Student: The target is a histidine triad (HIT) protein from Gammaproteobacteria, and the binder is a 67-residue minibinder.
Target sequence: MSPFLIHPQLAADCRILGRLRHSYVLLHKNAVVSWFILVPETEALEFLELPESLQIPVLQECSRIAGFIRQQTPSTKINFAAIGNVVPQLHLHVVGRRPTDPCWPRPVWGHLSEQRDYSMAEVAGIVDRLSRLIGLMPMS
Starting binder sequence: MSLREKIVEEYEKLAAELAKRMSQEQVNKYWSEFQKIAKKGEKTDDDEKLVKDFAKAIKEMKKELGI

Computed backbone of the complex, before any changes:
Amino acid sequence: MSPFLIHPQLAADCRILGRLRHSYVLLHKNAVVSWFILVPETEALEFLELPESLQIPVLQECSRIAGFIRQQTPSTKINFAAIGNVVPQLHLHVVGRRPTDPCWPRPVWGHLSEQRDYSMAEVAGIVDRLSRLIGLMPMS
Amino acid sequence: MSLREKIVEEYEKLAAELAKRMSQEQVNKYWSEFQKIAKKGEKTDDDEKLVKDFAKAIKEMKKELGI
């Protein structure tokens, strides 16, 4: 089994929290919004070109993250996107949004100038809740 | 820890620094090289060659970064 390598730009912008059955779960470092990224374990670059047998489970994993966001944060809207103009590796954004966002109603891509870091305690709490609530396997 | 897991760990330690120090074009070039090495190693199932190829690629990357 070949090693699966997360693209360096994703590793720079995100914390790798762990994985679900099909996808790694990353947390974008900017805590101003609840910004998760799923990286399916595939060499394919386009979500819409995946076989259905992988599309469906990956979407189910995205839905579990979306549910987590709605239950654990004041988010009232989920933005879901696959963009890939800078980072060619397939990755799916699942972003919690609310009308009080600094950039609402614009997407966070290219429009979020505010920045806040997560504390280590905040990240640890997120990992613990993801592990307990949706079965995340944390990075060891 | 398996040899493959060690490679991933070493790669991850450098990945963020790579993104900060290199142009996007350079970053994508190295990522593509690592993907090719991983894919070749999958076909051969030769962990020792996989480790050697990754170590060589990491060494080249460190030279370009000045570390």
């Amino acid at each position: 089994m070949s090693p699966f390598l997360i693209h360096p730009q994703l590793a720079a912008d995100c914390r790798i929290l762990g994985r679900l059955r099909h996808s790694y779960v990353l947390l974008h470092k900017n805590a101003v919004v609840s910004w998760f990224i799923l990286v399916p374990e595939t060499e394919a670059l386009e979500f819409l070109e995946l076989p259905e047998s992988l599309q469906i489970p990956v979407l189910q994993e995205c839905s579990r993250i979306a549910g987590f966001i709605r239950q654990q944060t004041p988010s009232t809207k989920i933005n879901f996107a696959a963009i890939g103009n800078v980072v060619p590796q397939l990755h799916l954004h699942v972003v919690g949004r609310r009308p009080t966002d600094p950039c609402w109603p614009r997407p966070v891509w290219g429009h979020l100038s505010e920045q806040r870091d997560y504390s280590m305690a905040e990240v640890a709490g997120i990992v613990d809740r993801l592990s307990r609530l949706i079965g995340l396997m944390p990075m060891s | 820890m398996s040899l493959r897991e060690k490679i991933v760990e070493e790669y991850e330690k450098l990945a963020a620094e790579l993104a900060k120090r290199m142009s996007q074009e350079q970053v994508n070039k190295y990522w593509s090289e690592f993907q090719k090495i991983a894919k070749k190693g999958e076909k051969t199932d030769d962990d020792e060659k996989l480790v050697k190829d990754f170590a060589k690629a990491i060494k080249e990357m460190k030279k370009e970064l000045g570390i």
Both the structures and every verdict on binding here come from a prediction model, not from a laboratory measurement.
The first candidate joins two mutations on the binder's helix 2, Lys39Thr + Glu42Leu. Lys39 forms a salt bridge with the target's Glu43, while Glu42 hydrogen-bonds to the target's Ser2 and lies close to Glu43, a like charge. What happens?

Tutor: Computed binding goes down, so the parent sequence stays as it is. Neither new side chain is placed with confidence, so the contacts can't settle why. Losing the charge pairing at 39 may contribute, but the two mutations are not separated.

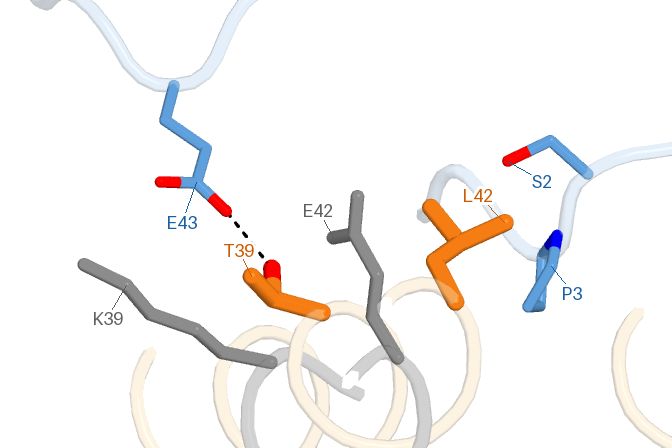
Lys39Thr and Glu42Leu, with the old side chains in gray, the new ones in orange and the target's Ser2, Pro3 and Glu43 in blue. Only one of the repeated predictions is pictured each time, with dashes for its possible hydrogen bonds; some don't hold up in repeat predictions, and the text doesn't count them.

Student: Next is a single mutation in helix 2, Gln35Lys. Gln35 only grazes the target's Leu5. How does lysine do there?

Tutor: It is predicted to be beneficial, and Lys35 joins the parent sequence. The new side chain forms a salt bridge with the target's Glu43. Opposite charges attract, which probably explains the gain. Nearby, the binder's Glu42 no longer sits close to Glu43, Glu12 now touches the target's Ile16, and Tyr11 gives up its contact with Pro8.

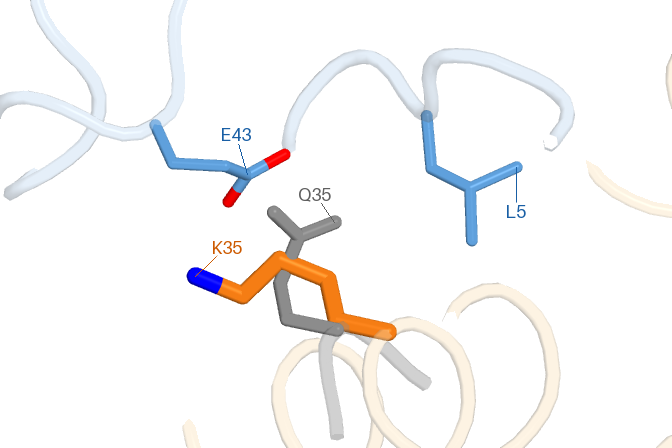
Gln35Lys, shown with the target's Leu5 and Glu43.

Student: The following candidate is Tyr11Phe + Asp45Gln. Tyr11, on helix 1, packs against the target's Leu5 and hydrogen-bonds to the backbone of Ile6. Asp45 sits in a loop with no lasting contact to the target. What is the verdict?

Tutor: The pair is predicted to be deleterious, and the parent sequence is kept. Phe11 still lies on Leu5 and reaches Pro8, but the hydrogen bond to Ile6 is gone, since phenylalanine has no hydroxyl. That loss is a plausible cause. Gln45 makes no lasting contact either, though its share can't be ruled out.

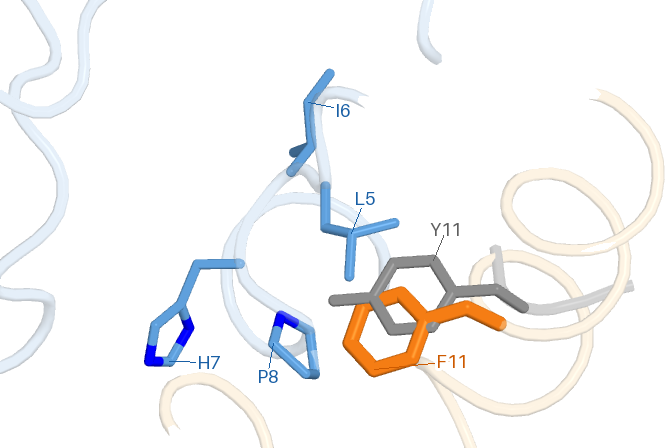
Tyr11Phe, shown with the target's Leu5, Ile6, His7 and Pro8.

Student: Now Ala16Pro + Met22Gly. Ala16, on helix 1, rests against the target's Ala12. Met22, in the loop after that helix, has no steady contact. Where does this lead?

Tutor: Computed binding goes up, and both mutations enter the parent sequence. Pro16 now covers the target's Ala11 as well as Ala12, and Glu42 gains a hydrogen bond to the backbone of Ser2. Against that, Glu12 loses Ile16, and Gln24 loses a hydrogen bond to the backbone of Val86. The wider apolar contact at 16 may help, but Gly22 could matter too.

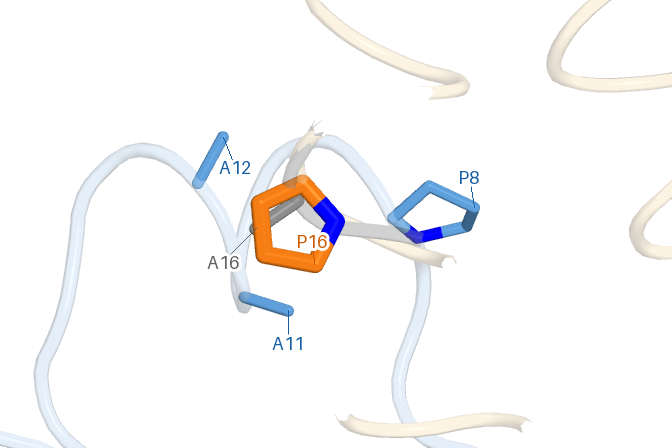
Ala16Pro, shown with the target's Pro8, Ala11 and Ala12.

Student: Then comes Val8Ile + Lys39Arg. Val8, on helix 1, packs on the target's Pro3, and Lys39 now has only a fleeting contact with Ser2. Does the pair change anything?

Tutor: Hardly: it is predicted to be neutral, and the parent sequence is unchanged. Ile8 keeps the contact with Pro3, as expected for a similar apolar side chain. Arg39 forms a salt bridge with the target's Glu43, yet no net gain appears. Perhaps that is because Lys35 already pairs with the same glutamate.

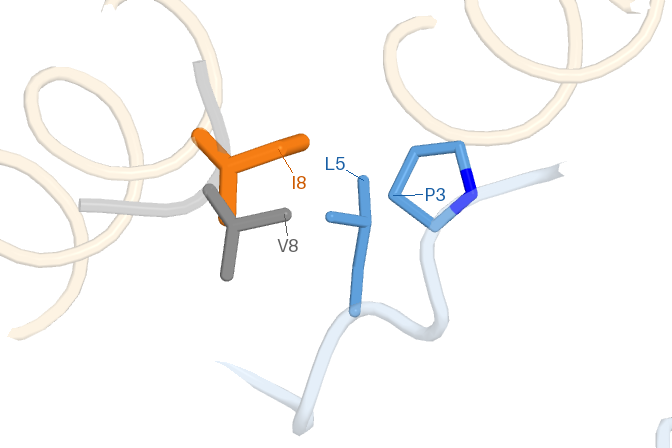
Val8Ile, shown with the target's Pro3 and Leu5.

Student: What about Ala19Phe + Glu42Leu? Ala19, near the end of helix 1, touches the target's Pro8 and Gln9. Glu42 touches Met1 and Ser2, and hydrogen-bonds to both the side chain and the backbone of Ser2.

Tutor: This candidate is predicted to be deleterious and is set aside. Phe19 adds Ala12 to its contacts, Leu42 lies on Ser2 and Pro3, and Tyr11 regains Pro8. So apolar contact grows while binding is expected to weaken. The lost hydrogen bonds at 42 are one possible reason, and the bulk at 19 is another; the pair can't tell them apart.

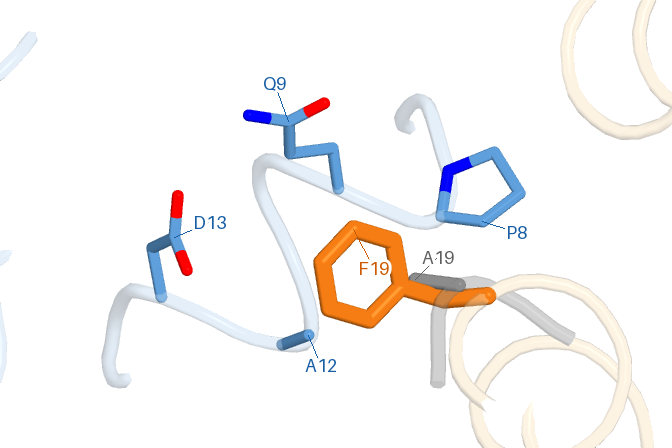
Ala19Phe, shown with the target's Pro8, Gln9, Ala12 and Asp13.

Student: Next, Glu12Asp + Lys35Glu. Glu12, on helix 1, just reaches the target's Met139. Lys35 packs on Leu5 and holds the salt bridge with Glu43.

Tutor: Computed binding goes down by a large margin, and the parent sequence stands. Glu35 loses the salt bridge and keeps only a weak touch on Leu5, while Asp12 has no steady contact. Lys39 does step in to pair with Glu43, but Glu42 loses its hydrogen bond to the backbone of Ser2. A negative charge at 35 probably suits a site near Glu43 poorly, though Asp12 came along with it.

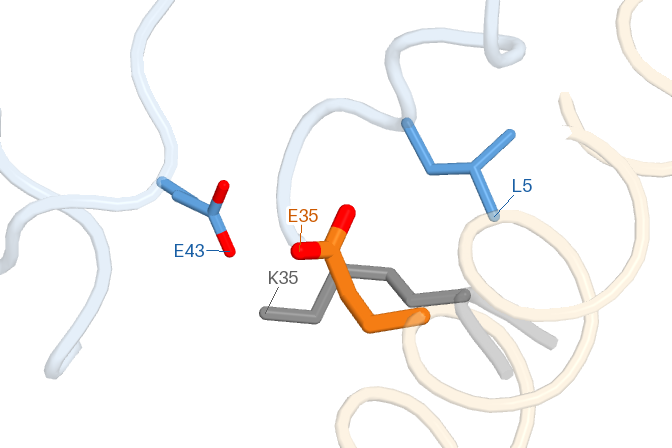
Lys35Glu, shown with the target's Leu5 and Glu43.

Student: A single mutation follows, Trp31Thr. Trp31, on helix 2, packs on the target's His7, Pro8, Pro88 and Gln89, and hydrogen-bonds to the backbone of Leu5.

Tutor: Threonine here is predicted to be strongly deleterious, so Trp31 stays. The model no longer places residue 31 with confidence, so no new contacts can be read. A small side chain can't cover the surface a tryptophan does, which likely accounts for much of the drop.

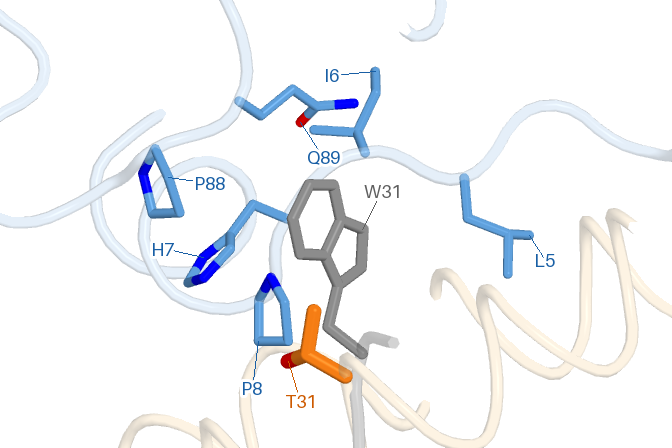
Trp31Thr, shown with the target's Leu5, Ile6, His7, Pro8, Pro88 and Gln89.

Student: Tyr11Phe returns, this time alone. Tyr11 packs on the target's Leu5 and Ile6 and hydrogen-bonds to the backbone of Ile6. Does it behave differently without a partner?

Tutor: No, it is again predicted to be deleterious, and Tyr11 is retained. Phe11 touches Leu5 and Pro8 but loses both the packing and the hydrogen bond at Ile6. Elsewhere Arg4 gains a hydrogen bond to the backbone of Met1, and Val27 a contact with His7, yet these don't make up for it. With nothing else altered, the missing hydroxyl is the likeliest culprit.

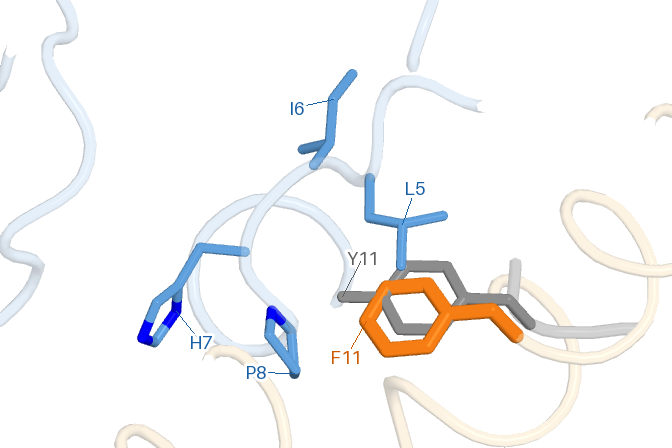
Tyr11Phe on its own, shown with the target's Leu5, Ile6, His7 and Pro8.

Student: Consider Glu12Gln + Phe34Leu. Glu12 still just reaches the target's Met139, and Phe34, on helix 2, makes only slight contact with Leu5.

Tutor: Together they are predicted to be beneficial, and both are carried forward. Gln12 hydrogen-bonds to the backbone of Ile6, Leu34 touches Leu5 as lightly as before, and Tyr11 picks up Pro8 again. The new hydrogen bond from an uncharged polar side chain may explain the gain, but neither mutation was tried alone.

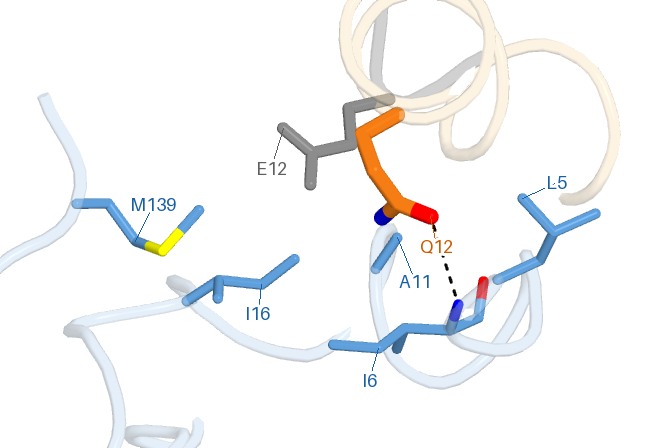
Glu12Gln, shown with the target's Leu5, Ile6, Ala11, Ile16 and Met139.

Student: Now Tyr11His + Asn28Tyr. Tyr11 packs on the target's Leu5, Ile6 and Pro8 and hydrogen-bonds to the backbone of Ile6. Asn28, on helix 2, hydrogen-bonds to His7 and packs on Pro88.

Tutor: Computed binding goes down sharply, and the parent sequence is kept. His11 holds on to Leu5, Pro8 and the hydrogen bond, whereas Tyr28 keeps Pro88 but loses the bond to His7. Val8 also leaves Pro3, and Gln12 loses its hydrogen bond to Ile6. The lost bond at 28 may weigh more than the change at 11, but the pair doesn't prove it.

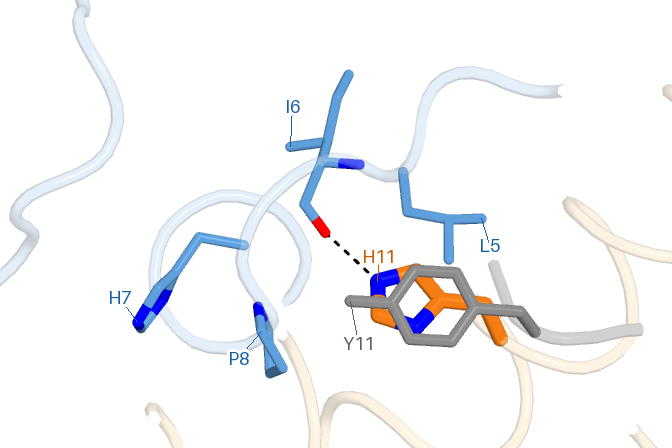
Tyr11His, shown with the target's Leu5, Ile6, His7 and Pro8.

Student: The next candidate is Ala15Glu + Val27Ala. Ala15 on helix 1 and Val27 on helix 2 both pack on the target's Pro8.

Tutor: It is predicted to be strongly deleterious, and neither mutation is adopted. Both new side chains are placed without confidence, so the contacts offer no explanation. A charged glutamate is probably a poor match for an apolar proline, and alanine offers less surface than valine.

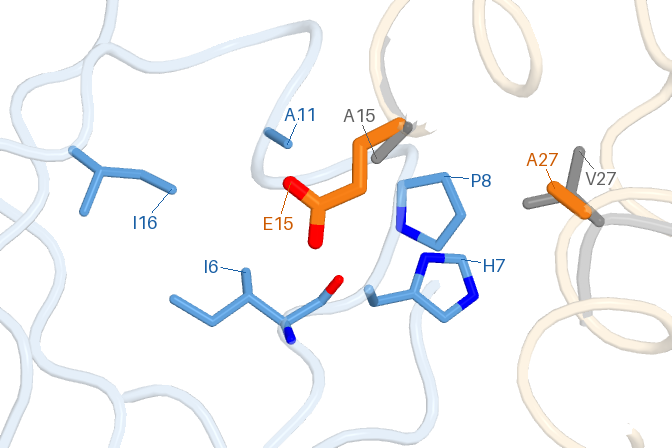
Ala15Glu and Val27Ala, shown with the target's Ile6, His7, Pro8, Ala11 and Ile16.

Student: Tyr11Phe appears once more, now with Leu18Val. Tyr11 has the same contacts with Leu5, Ile6 and Pro8, and Leu18, on helix 1, packs on Pro8.

Tutor: Computed binding goes down, and the parent sequence holds. Phe11 keeps Leu5 and Pro8 but again lacks the hydrogen bond to Ile6, the probable cause given the single mutation seen earlier. Val18 still touches Pro8, and Pro16 loses Ala11. What Val18 does by itself stays unknown.

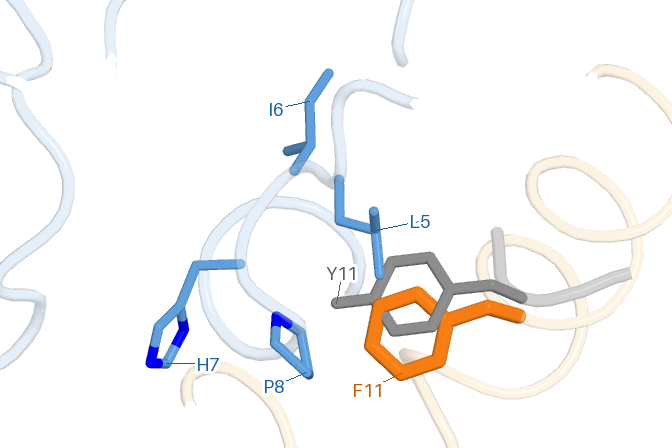
Tyr11Phe with Leu18Val in the same candidate, shown with the target's Leu5, Ile6, His7 and Pro8.

Student: What of Pro16Gln + Gln24Met? Pro16 packs on the target's Ala11 and Ala12, and Gln24, at the start of helix 2, packs on Val86.

Tutor: This pair is predicted to be strongly deleterious and goes no further. Gln16 trades its packing for a hydrogen bond to the backbone of Ala11, and Met24 covers Gln9 as well as Val86. Arg4 gains a hydrogen bond to Met1's backbone, but Val8 loses Pro3, Ala19 loses Pro8 and Gln12 loses its bond to Ile6. Losing apolar contact at 16 may be part of the cause.

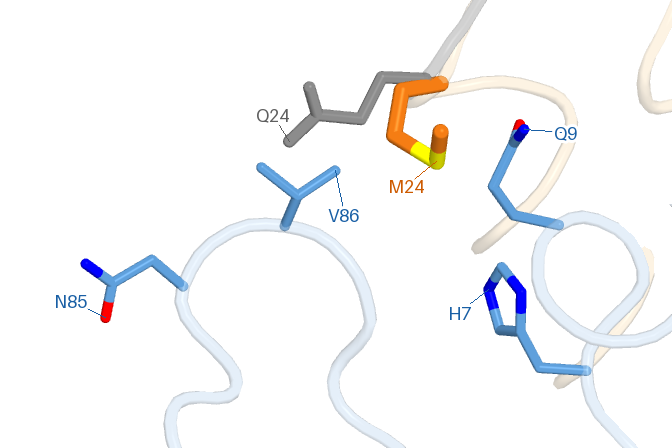
Gln24Met, shown with the target's His7, Gln9, Asn85 and Val86.

Student: Then Gln12Ile + Trp31Tyr. Gln12 hydrogen-bonds to the backbone of Ile6. Trp31 packs on His7, Pro8, Pro88 and Gln89 and hydrogen-bonds to the backbone of Leu5.

Tutor: Computed binding goes down heavily, and both original residues remain. Ile12 moves to the target's Ile16 and can't replace the lost hydrogen bond. Tyr31 keeps the bond to Leu5, packs on Leu5 and adds a hydrogen bond to Gln89, but leaves Pro88, as does Asn28. The smaller aromatic ring may cover too little, though position 12 changed as well.

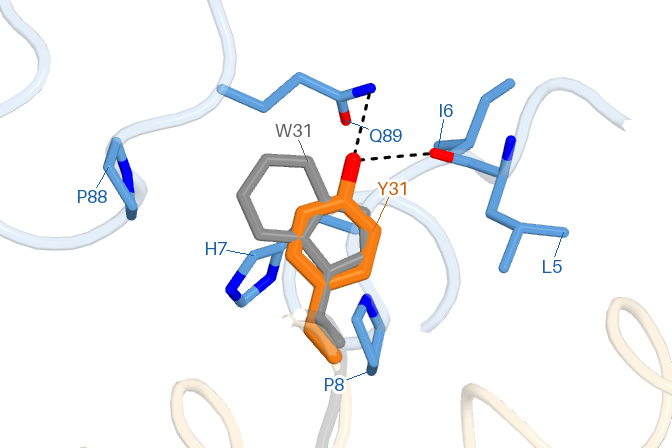
Trp31Tyr, shown with the target's Leu5, Ile6, His7, Pro8, Pro88 and Gln89.

Student: Ala19Leu comes alone. Ala19 packs on the target's Pro8 and Gln9. What does leucine do?

Tutor: It is predicted to be strongly deleterious, so alanine stays. Leu19 touches the same two residues, but Pro16 loses both Ala11 and Ala12, and Gln12 loses its hydrogen bond to Ile6. The extra bulk probably disturbs how its neighbours meet the target.

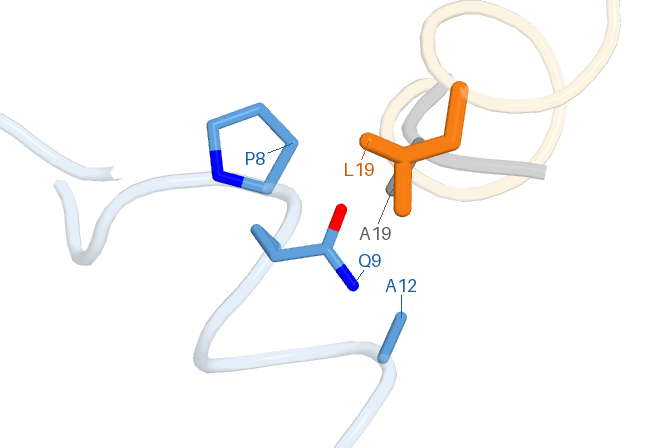
Ala19Leu, shown with the target's Pro8, Gln9 and Ala12.

Student: Next, Tyr11His + Ala19Gly. Tyr11 packs on Leu5, Ile6 and Pro8 and hydrogen-bonds to the backbone of Ile6, while Ala19 packs on Pro8 and Gln9.

Tutor: The combination is predicted to be beneficial, and both mutations join the parent sequence. His11 keeps Leu5 and the hydrogen bond, and Gly19 barely meets the target. Arg4 gains a hydrogen bond to Met1's backbone, Ile7 reaches Pro3, and Val8 shifts from Pro3 to Leu5. Gln12 loses its bond to Ile6, and Pro16 loses Ala12. Less bulk at 19 may let the helix settle better, but which mutation helps is not resolved.

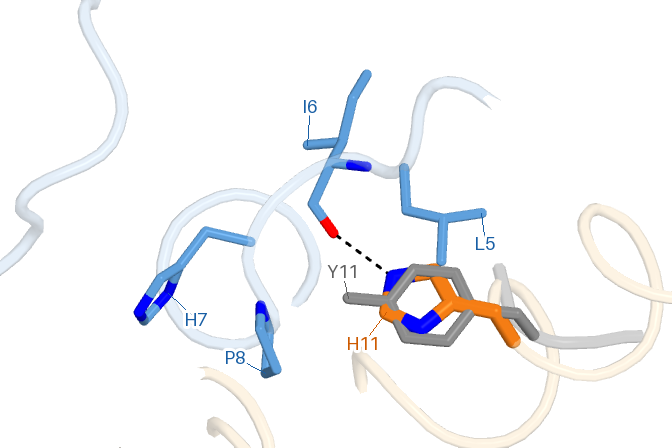
Tyr11His, shown with the target's Leu5, Ile6, His7 and Pro8.

Student: And Val8Ser + Ala38Val? Val8 now packs on Leu5, and Ala38, on helix 2, uses its own backbone to hydrogen-bond to the target's Ser2.

Tutor: Computed binding goes down by a wide margin, and the parent sequence is unchanged. Ser8 hydrogen-bonds to the backbone of Phe4 but gives up Leu5. Val38 packs on Pro3 and loses the bond to Ser2. Leu34 and Glu42 gain contacts, while Phe54, on helix 3, loses Ser2 and Pro3. A polar side chain at 8 probably suits this apolar patch less well, but Val38 may share the blame.

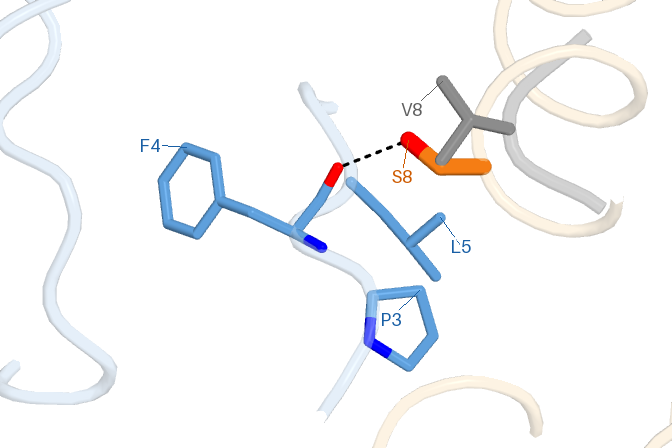
Val8Ser, shown with the target's Pro3, Phe4 and Leu5.

Student: Which sequence is best overall?

Tutor: The one carrying Gln35Lys, Ala16Pro, Met22Gly, Glu12Gln, Phe34Leu, Tyr11His and Ala19Gly, with computed binding far better than at the start.
Final binder sequence: MSLREKIVEEHQKLAPELGKRGSQEQVNKYWSELKKIAKKGEKTDDDEKLVKDFAKAIKEMKKELGI

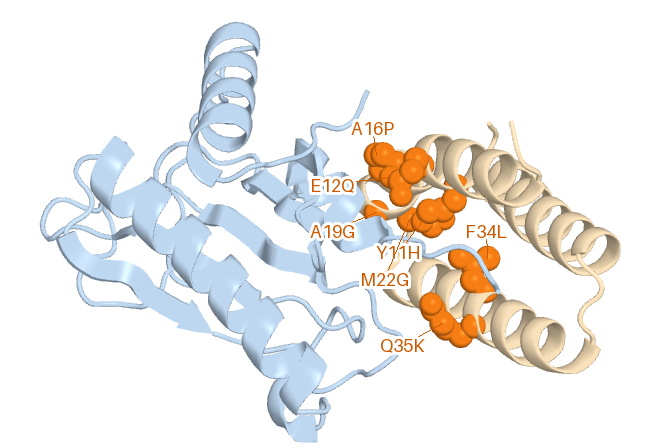
The whole final complex, with the target in pale blue, the binder in pale orange and the side chains that differ from the start as orange spheres.

Student: So what does this target want from a binder?

Tutor: The predictions favor a helical face that covers the target's first residues, Met1 to Gln9, with help from Glu43. Position 31 wants tryptophan: threonine alone fares far worse, and tyrosine does too, though alongside another mutation. Position 11 wants an aromatic side chain that can also hydrogen-bond to Ile6. Phenylalanine loses out every time, even alone, while histidine rises in one pair and falls in another, so its own merit is open.

Position 35 favors a positive charge facing Glu43, and glutamate there is best avoided. Position 19 should stay small, since leucine alone is costly and phenylalanine sits in a losing pair.

Other lessons are less certain, because the mutations came in pairs. Position 8 seems to want an apolar side chain, valine or isoleucine rather than serine. Proline at 16 looks better than glutamine, and glutamine at 12 better than aspartate or isoleucine. Small or apolar residues at 15, 18 and 27 suit Pro8, where a charge at 15 looks risky. Glu42 is worth keeping, as leucine appears only in losing pairs. Leu50 and Phe54 add apolar contact from helix 3 but were never varied, so their importance is untested.